The target was the gammaproteobacterial ribosome assembly RNA-binding protein YhbY: MELSERQKRYLRALGHRLQPVVRLGAAGASEAVVQELDRALAHHELLKVKVRAADRRQRDALLARLCEATGAALVLRIGHTALLYRPRPEDPRIKLPPP

The starting design was an 84-residue minibinder: GLEELFGITKDEIESLGLDNFSDIEDYEDIEEFFEDLEEAFNLNKKESFELIEAMIELVAELLGGEEAELLEFIYKAAREVANQ

Predicted starting complex, target first:
């Protein structure tokens, strides 16, 4: 899903006080990790993850893989903290502003 | 200011510092952190230095002097670029 810059700003403001709910290690994106993230997104729609990998390239690849596997959008990544968003298909809890 | 234009509040700055500086293991993470902030929020040089100064103050207050000294070193390097 693609988000406008306006929508990303709204989601960042909404998410800045969140605490990371999922911590990802260097072991990567296992099936179990993908399932855990999928369930968290279904429940929260907007959530933080903390990502530790061996280097920046592996961290970015891990996040891209997780977003692809779950259908989440990457709203913001600062260092090893990332904000992810996936709305419920029919009745999103978070109401986005127009693009 | 930063808050009005980009939604970077004092609370957000504090949260970003705690999320990223509480587990400082690599000096390059600090440089990357500020580069990521500049890119994500499209900060100009003045805004970047304001944010860095706020982060140094928060790190010293919340995390301790060693972490603040690392940030101060990075801040001094960034100031040299800004003086051009």
């Amino acid at each position: 899903m693609e988000l406008s810059e306006r929508q990303k700003r709204y989601l960042r403001a909404l998410g800045h006080r969140l605490q990371p709910v999922v911590r990802l290690g260097a072991a990567g994106a296992s099936e179990a990790v993908v399932q855990e993230l999928d369930r968290a997104l279904a429940h929260h729609e907007l959530l933080k993850v903390k990502v530790r990998a061996a280097d920046r390239r592996q961290r970015d690849a891990l996040l891209a893989r997780l977003c692809e596997a779950t259908g989440a959008a990457l709203v913001l990544r600062i260092g090893h903290t990332a904000l992810l968003y996936r709305p419920r298909p029919e009745d999103p809890r978070i109401k986005l502003p127009p693009p | 200011g930063l808050e009005e234009l980009f939604g970077i509040t004092k609370d957000e700055i504090e949260s970003l510092g705690l999320d990223n500086f509480s587990d400082i293991e690599d000096y390059e993470d600090i440089e990357e952190f500020f580069e990521d902030l500049e890119e994500a929020f499209n900060l100009n040089k003045k805004e970047s230095f304001e944010l860095i100064e706020a982060m140094i103050e928060l790190v010293a207050e919340l995390l301790g002097g060693e972490e603040a000294e690392l940030l101060e070193f990075i801040y001094k390097a960034a100031r040299e670029v800004a003086n051009q």

The site on YhbY spanned helix, strand and loop residues. It was strongly basic, with Arg12, Arg17, Lys48, Lys50, Arg52, Arg56, Arg59 and Arg77, and it also included His16 and the hydrophobic Ile78. The binder met it with helices 2 and 3. Every structure and binding outcome here was a computational prediction, not a measured result. Each round made one or more swaps in the template, meaning the best binder so far.

Round 1 combined L5E in helix 1 with Y27K and E31K in helix 3, none of which replaced a steady target contact. By the model, the variant was far less likely to bind. It had no reliable pose, and the blame could not be divided among the swaps.

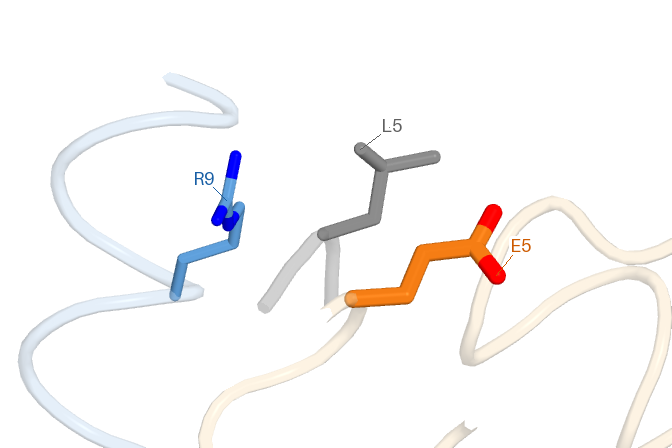
L5E overlaid on the template's pose near target Arg9, with the old side chain gray, the new one orange and the target blue. Dashes in these pictures mark polar contacts in a single prediction; the text counts only contacts that most of the models share.

Round 2 made D11R, E12Y and D19L in helix 2. Asp11 had formed a salt bridge with target Arg17, Glu12 had rested against target His16, and Asp19 had paired with target Lys48 and made a backbone hydrogen bond to target Lys50. Predicted binding became much less likely, with no dependable placement. Removing three acids and adding an arginine probably suited this basic surface poorly.

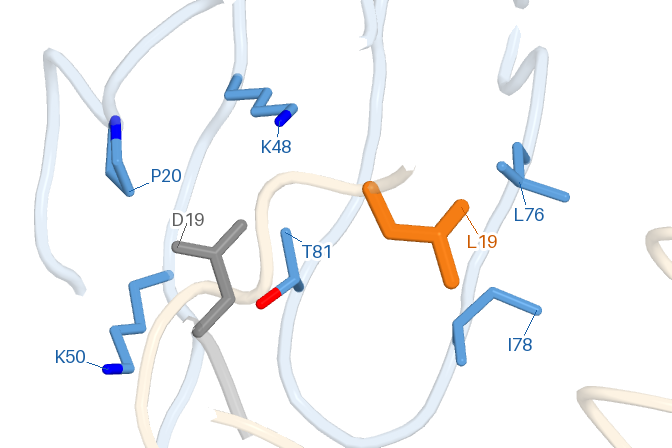
D19L overlaid on the template's pose, with target Lys48, Lys50, Ile78 and Thr81.

Round 3 tried Y27L alone, at a helix 3 position without lasting target contact. The model judged it far less likely to bind and could not dock it convincingly. Interface contacts did not explain this, though the aromatic ring may have supported the binder's own fold.

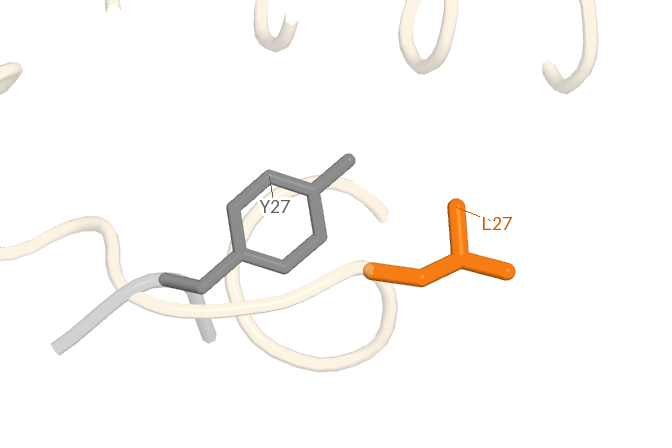
Y27L overlaid on the template's pose, with no target residue close enough to draw.

In round 4, K76E reversed a charge in helix 5, away from the interface. The variant came out less likely to bind by the model, its position uncertain. The contacts offered no reason, but extra negative charge was evidently not helpful everywhere.

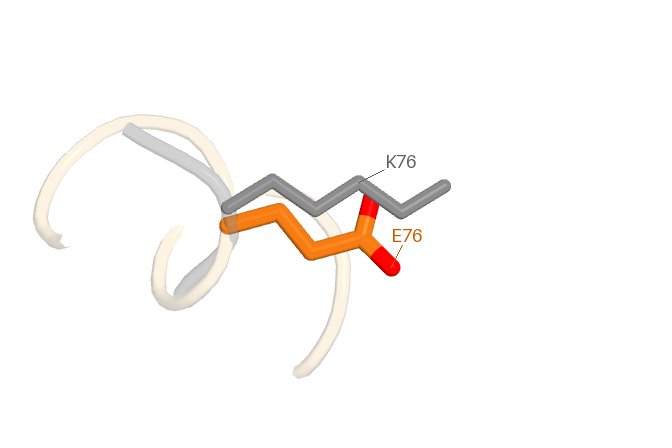
K76E overlaid on the template's pose, with no target residue nearby.

Round 5 made D36I in helix 3. Asp36 had engaged three target residues, forming a salt bridge with Arg77, lying against Ile78 and hydrogen bonding to the Gly79 backbone. Binding was less likely by the model, and no clear pose emerged. Isoleucine's side chain can make neither polar interaction, which probably explained the loss.

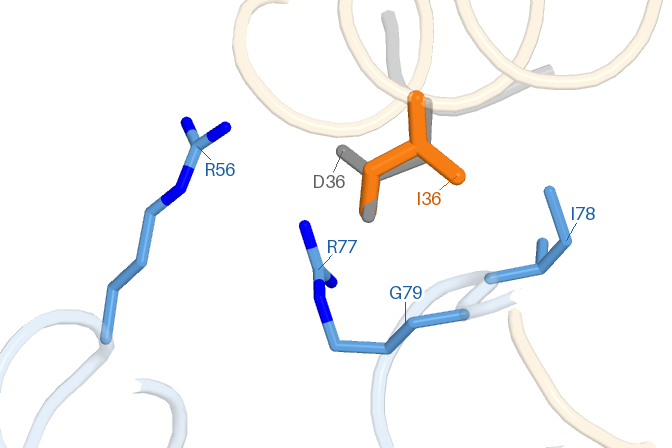
D36I overlaid on the template's pose, with target Arg56, Arg77, Ile78 and Gly79.

Round 6 tested N20H in helix 2, where Asn20 had only grazed the target from Ile78 to Thr81. The model rated the variant less likely to bind and was unsure of its placement. The bulkier, ring-shaped side chain may have fitted this space badly.

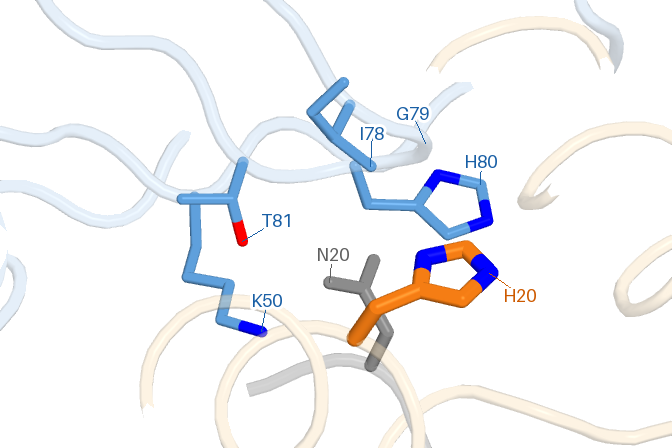
N20H with target Lys50, Ile78, Gly79, His80 and Thr81.

Round 7 introduced L16I, replacing a helix 2 leucine that leaned on target Ile78. This left the design far less likely to bind in the prediction, without a trustworthy pose. Isoleucine is the same size but branches nearer the backbone, which may have disturbed the helix or its packing.

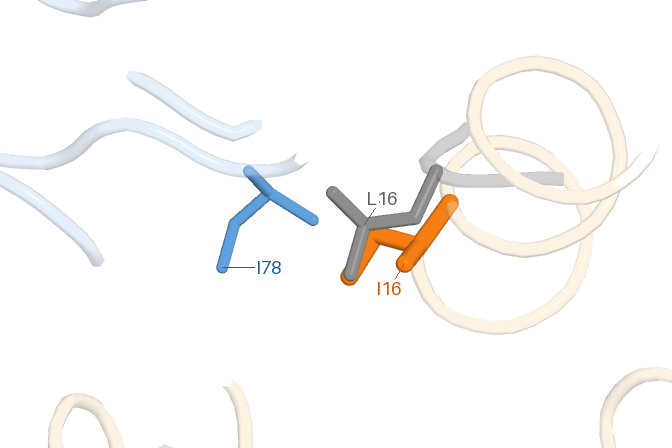
L16I overlaid on the template's pose beside target Ile78.

Round 8 made L5K, at a leucine with no steady hold on the target. The model found binding far less likely and gave no reliable arrangement. A charge here perhaps disrupted hydrophobic packing within the binder.

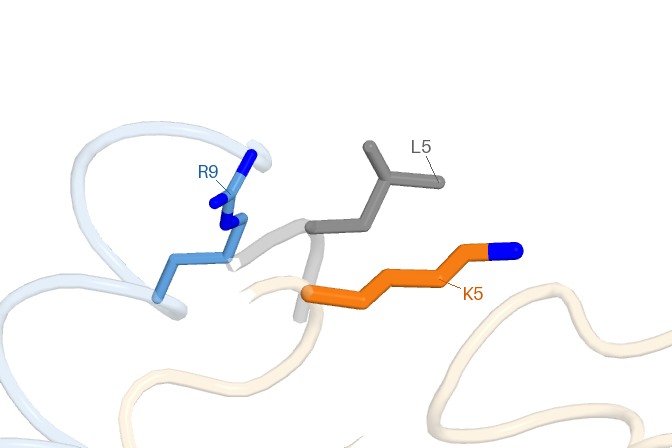
L5K overlaid on the template's pose near target Arg9.

Round 9 changed the same leucine with L5Y. The variant was less likely to bind by the model, though it fell less than with lysine. Its pose was also uncertain. Tyrosine may have preserved part of leucine's hydrophobic role while fitting less well.

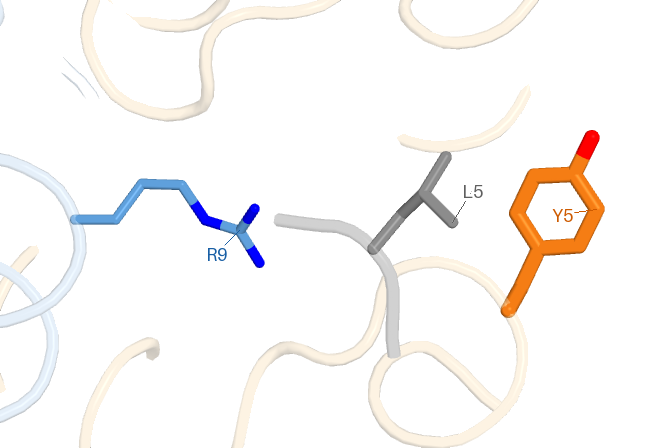
L5Y overlaid on the template's pose near target Arg9.

Round 10 combined L5V, D19T and F33A. Leu5 had no steady target partner, Asp19 had held target Lys48 and Lys50, and Phe33 had pressed against target Ile78. Computed binding was far less likely, and the pose was unresolved. Losing a salt bridge or an aromatic contact could have mattered, but no swap was isolated.

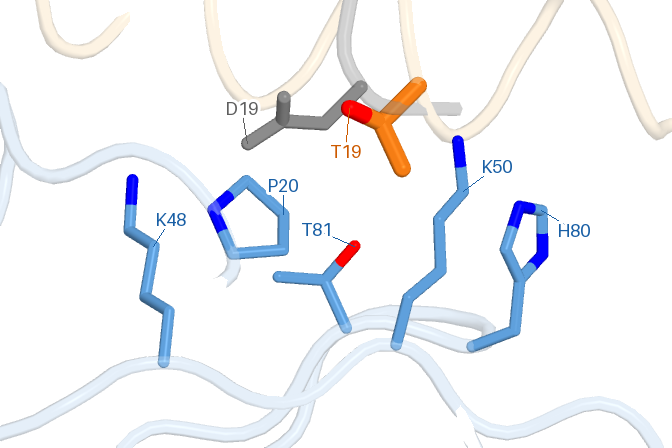
D19T overlaid on the template's pose, with target Lys48, Lys50, His80 and Thr81.

Round 11 brought together D11E, N20T and F34M. Asp11 had paired with target Arg17, Asn20 had brushed the region around target Ile78, and Phe34 had made no lasting target contact. The model found this variant more likely to bind, and it became the template. Glu11 now lay against target His16, Thr20 met target Ile78, and Met34 stayed off the interface. Binder Glu12 gained packing against target Ala13 and a hydrogen bond to its backbone, while binder Ser15 settled against target His16. Helix 2 seemed better seated, although no single swap could take the credit.

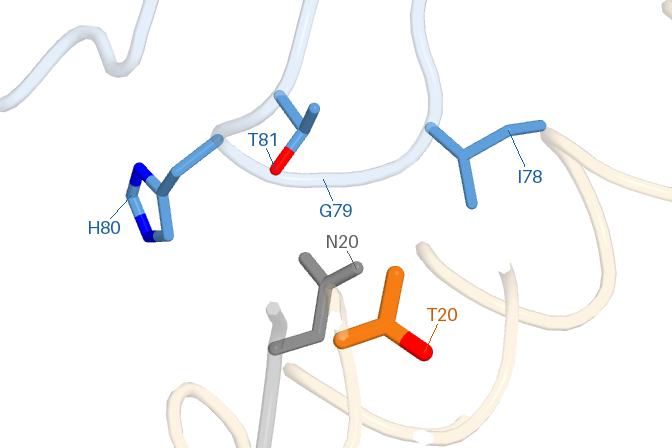
N20T with target Ile78, Gly79, His80 and Thr81.

Round 12 made L63K in helix 4, where the leucine had no steady target contact. Binding became more likely by the model, and the swap was kept. Lys63 found no target partner either, and binder Glu12 lost its hydrogen bond to target Ala13, so the contacts did not explain the gain.

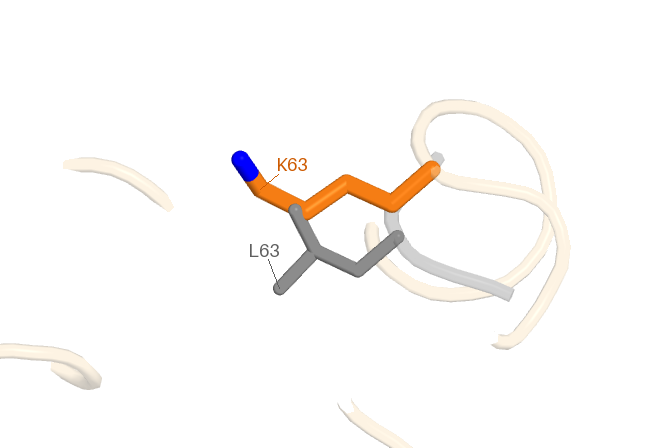
L63K, with no target residue close enough to draw.

Round 13 tried F41D in helix 3, whose phenylalanine had lain against target Arg12. The design was predicted to be far less likely to bind and could not be placed with confidence. An acid can pair with arginine, but this spot apparently needed the ring's broad nonpolar surface.

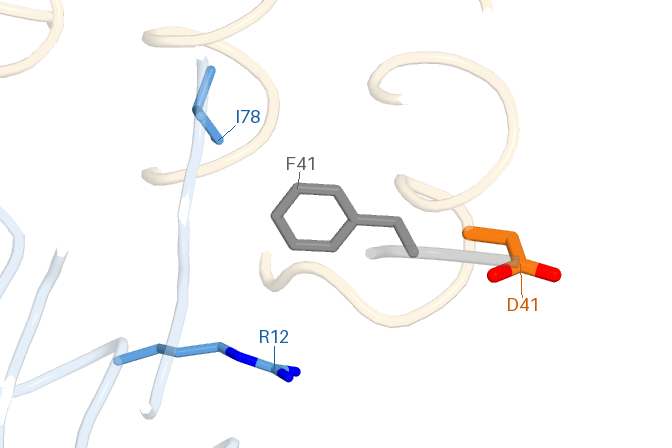
F41D with target Arg12 and Ile78.

Round 14 made I8L at a loop position lacking steady target contact. By the model the variant was more likely to bind, so it became the template. Leu8 also stayed off the target, while binder Glu12 regained its hydrogen bond to the backbone of target Ala13 and lost contact with target Arg12. The loop may have shifted helix 2 a little.

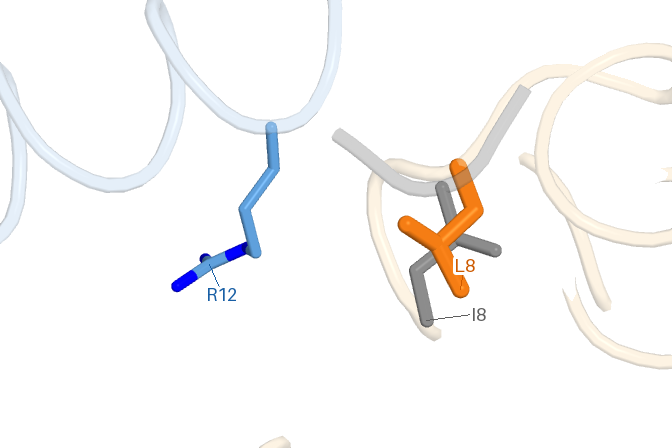
I8L near target Arg12.

Round 15 tested T20F, replacing the threonine that rested on target Ile78. Modelled binding was much less likely. Phe20 kept no steady target contact. Together with the histidine result, this suggested that the position had little room for a ring.

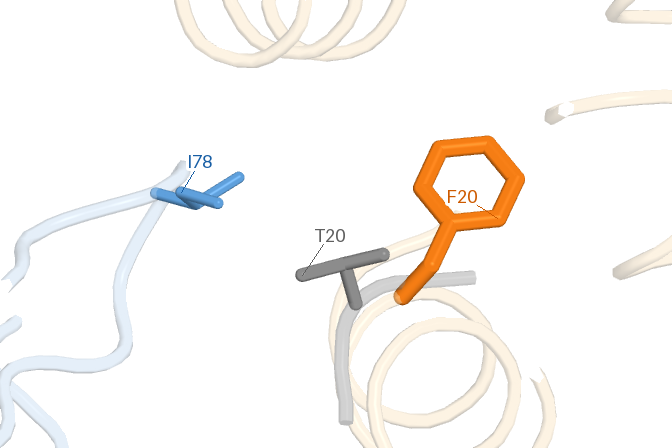
T20F beside target Ile78.

Round 16 made S15H, where the serine had touched target His16 and hydrogen bonded to its backbone. The model found the variant about as likely to bind, and the template stayed. His15 lay against target His16 and Arg17 without that hydrogen bond, and binder Glu11 gained a salt bridge with target Arg17. The gains and the loss plausibly cancelled.

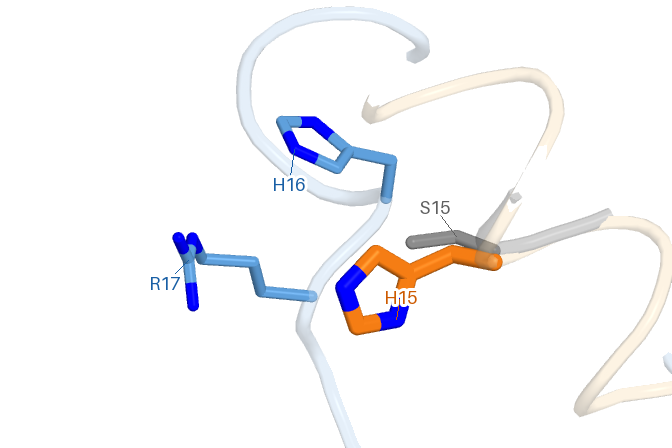
S15H with target His16 and Arg17.

The best design came from round 14 and carried I8L, D11E, N20T, F34M and L63K. By the model it was far more likely to bind than the start, and its interface was predicted with confidence.

Its sequence was: GLEELFGLTKEEIESLGLDTFSDIEDYEDIEEFMEDLEEAFNLNKKESFELIEAMIELVAELKGGEEAELLEFIYKAAREVANQ

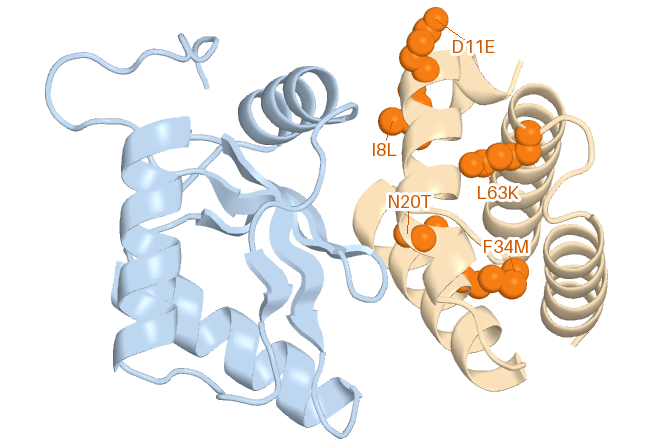
The final complex, with the target pale blue, the binder pale orange and the side chains that differ from the start as orange spheres.

Overall, the predictions favored a binder that covered target Ile78 and met the surrounding basic residues with well-placed acids. Binder Thr20, Phe33 and Leu37 gathered on that isoleucine, and the aromatic Phe41 lay against target Arg12 and Leu76. Among the binder's acids, Asp19 paired with target Lys48, Asp23 with target Lys50 and Arg52, Glu32 with target Arg56 and Arg59, Glu35 with target Arg56, and Asp36 with target Arg56 and Arg77. Binder Glu11, Glu12 and Ser15 clustered around target His16, and histidine was tolerated at position 15.

Single swaps supported an acid at binder position 36, a large nonpolar side chain at 41 and a small side chain at 20, whereas the other acids and Phe33 were supported only by contacts or combined swaps. The predictions also favored keeping binder Leu5, Leu16, Tyr27 and Lys76 and adopting Leu8 and Lys63, although none steadily touched the target in the final complex. They disfavored rings at position 20, a charge at 5, an acid at 41, and trading interface acids for hydrophobic residues.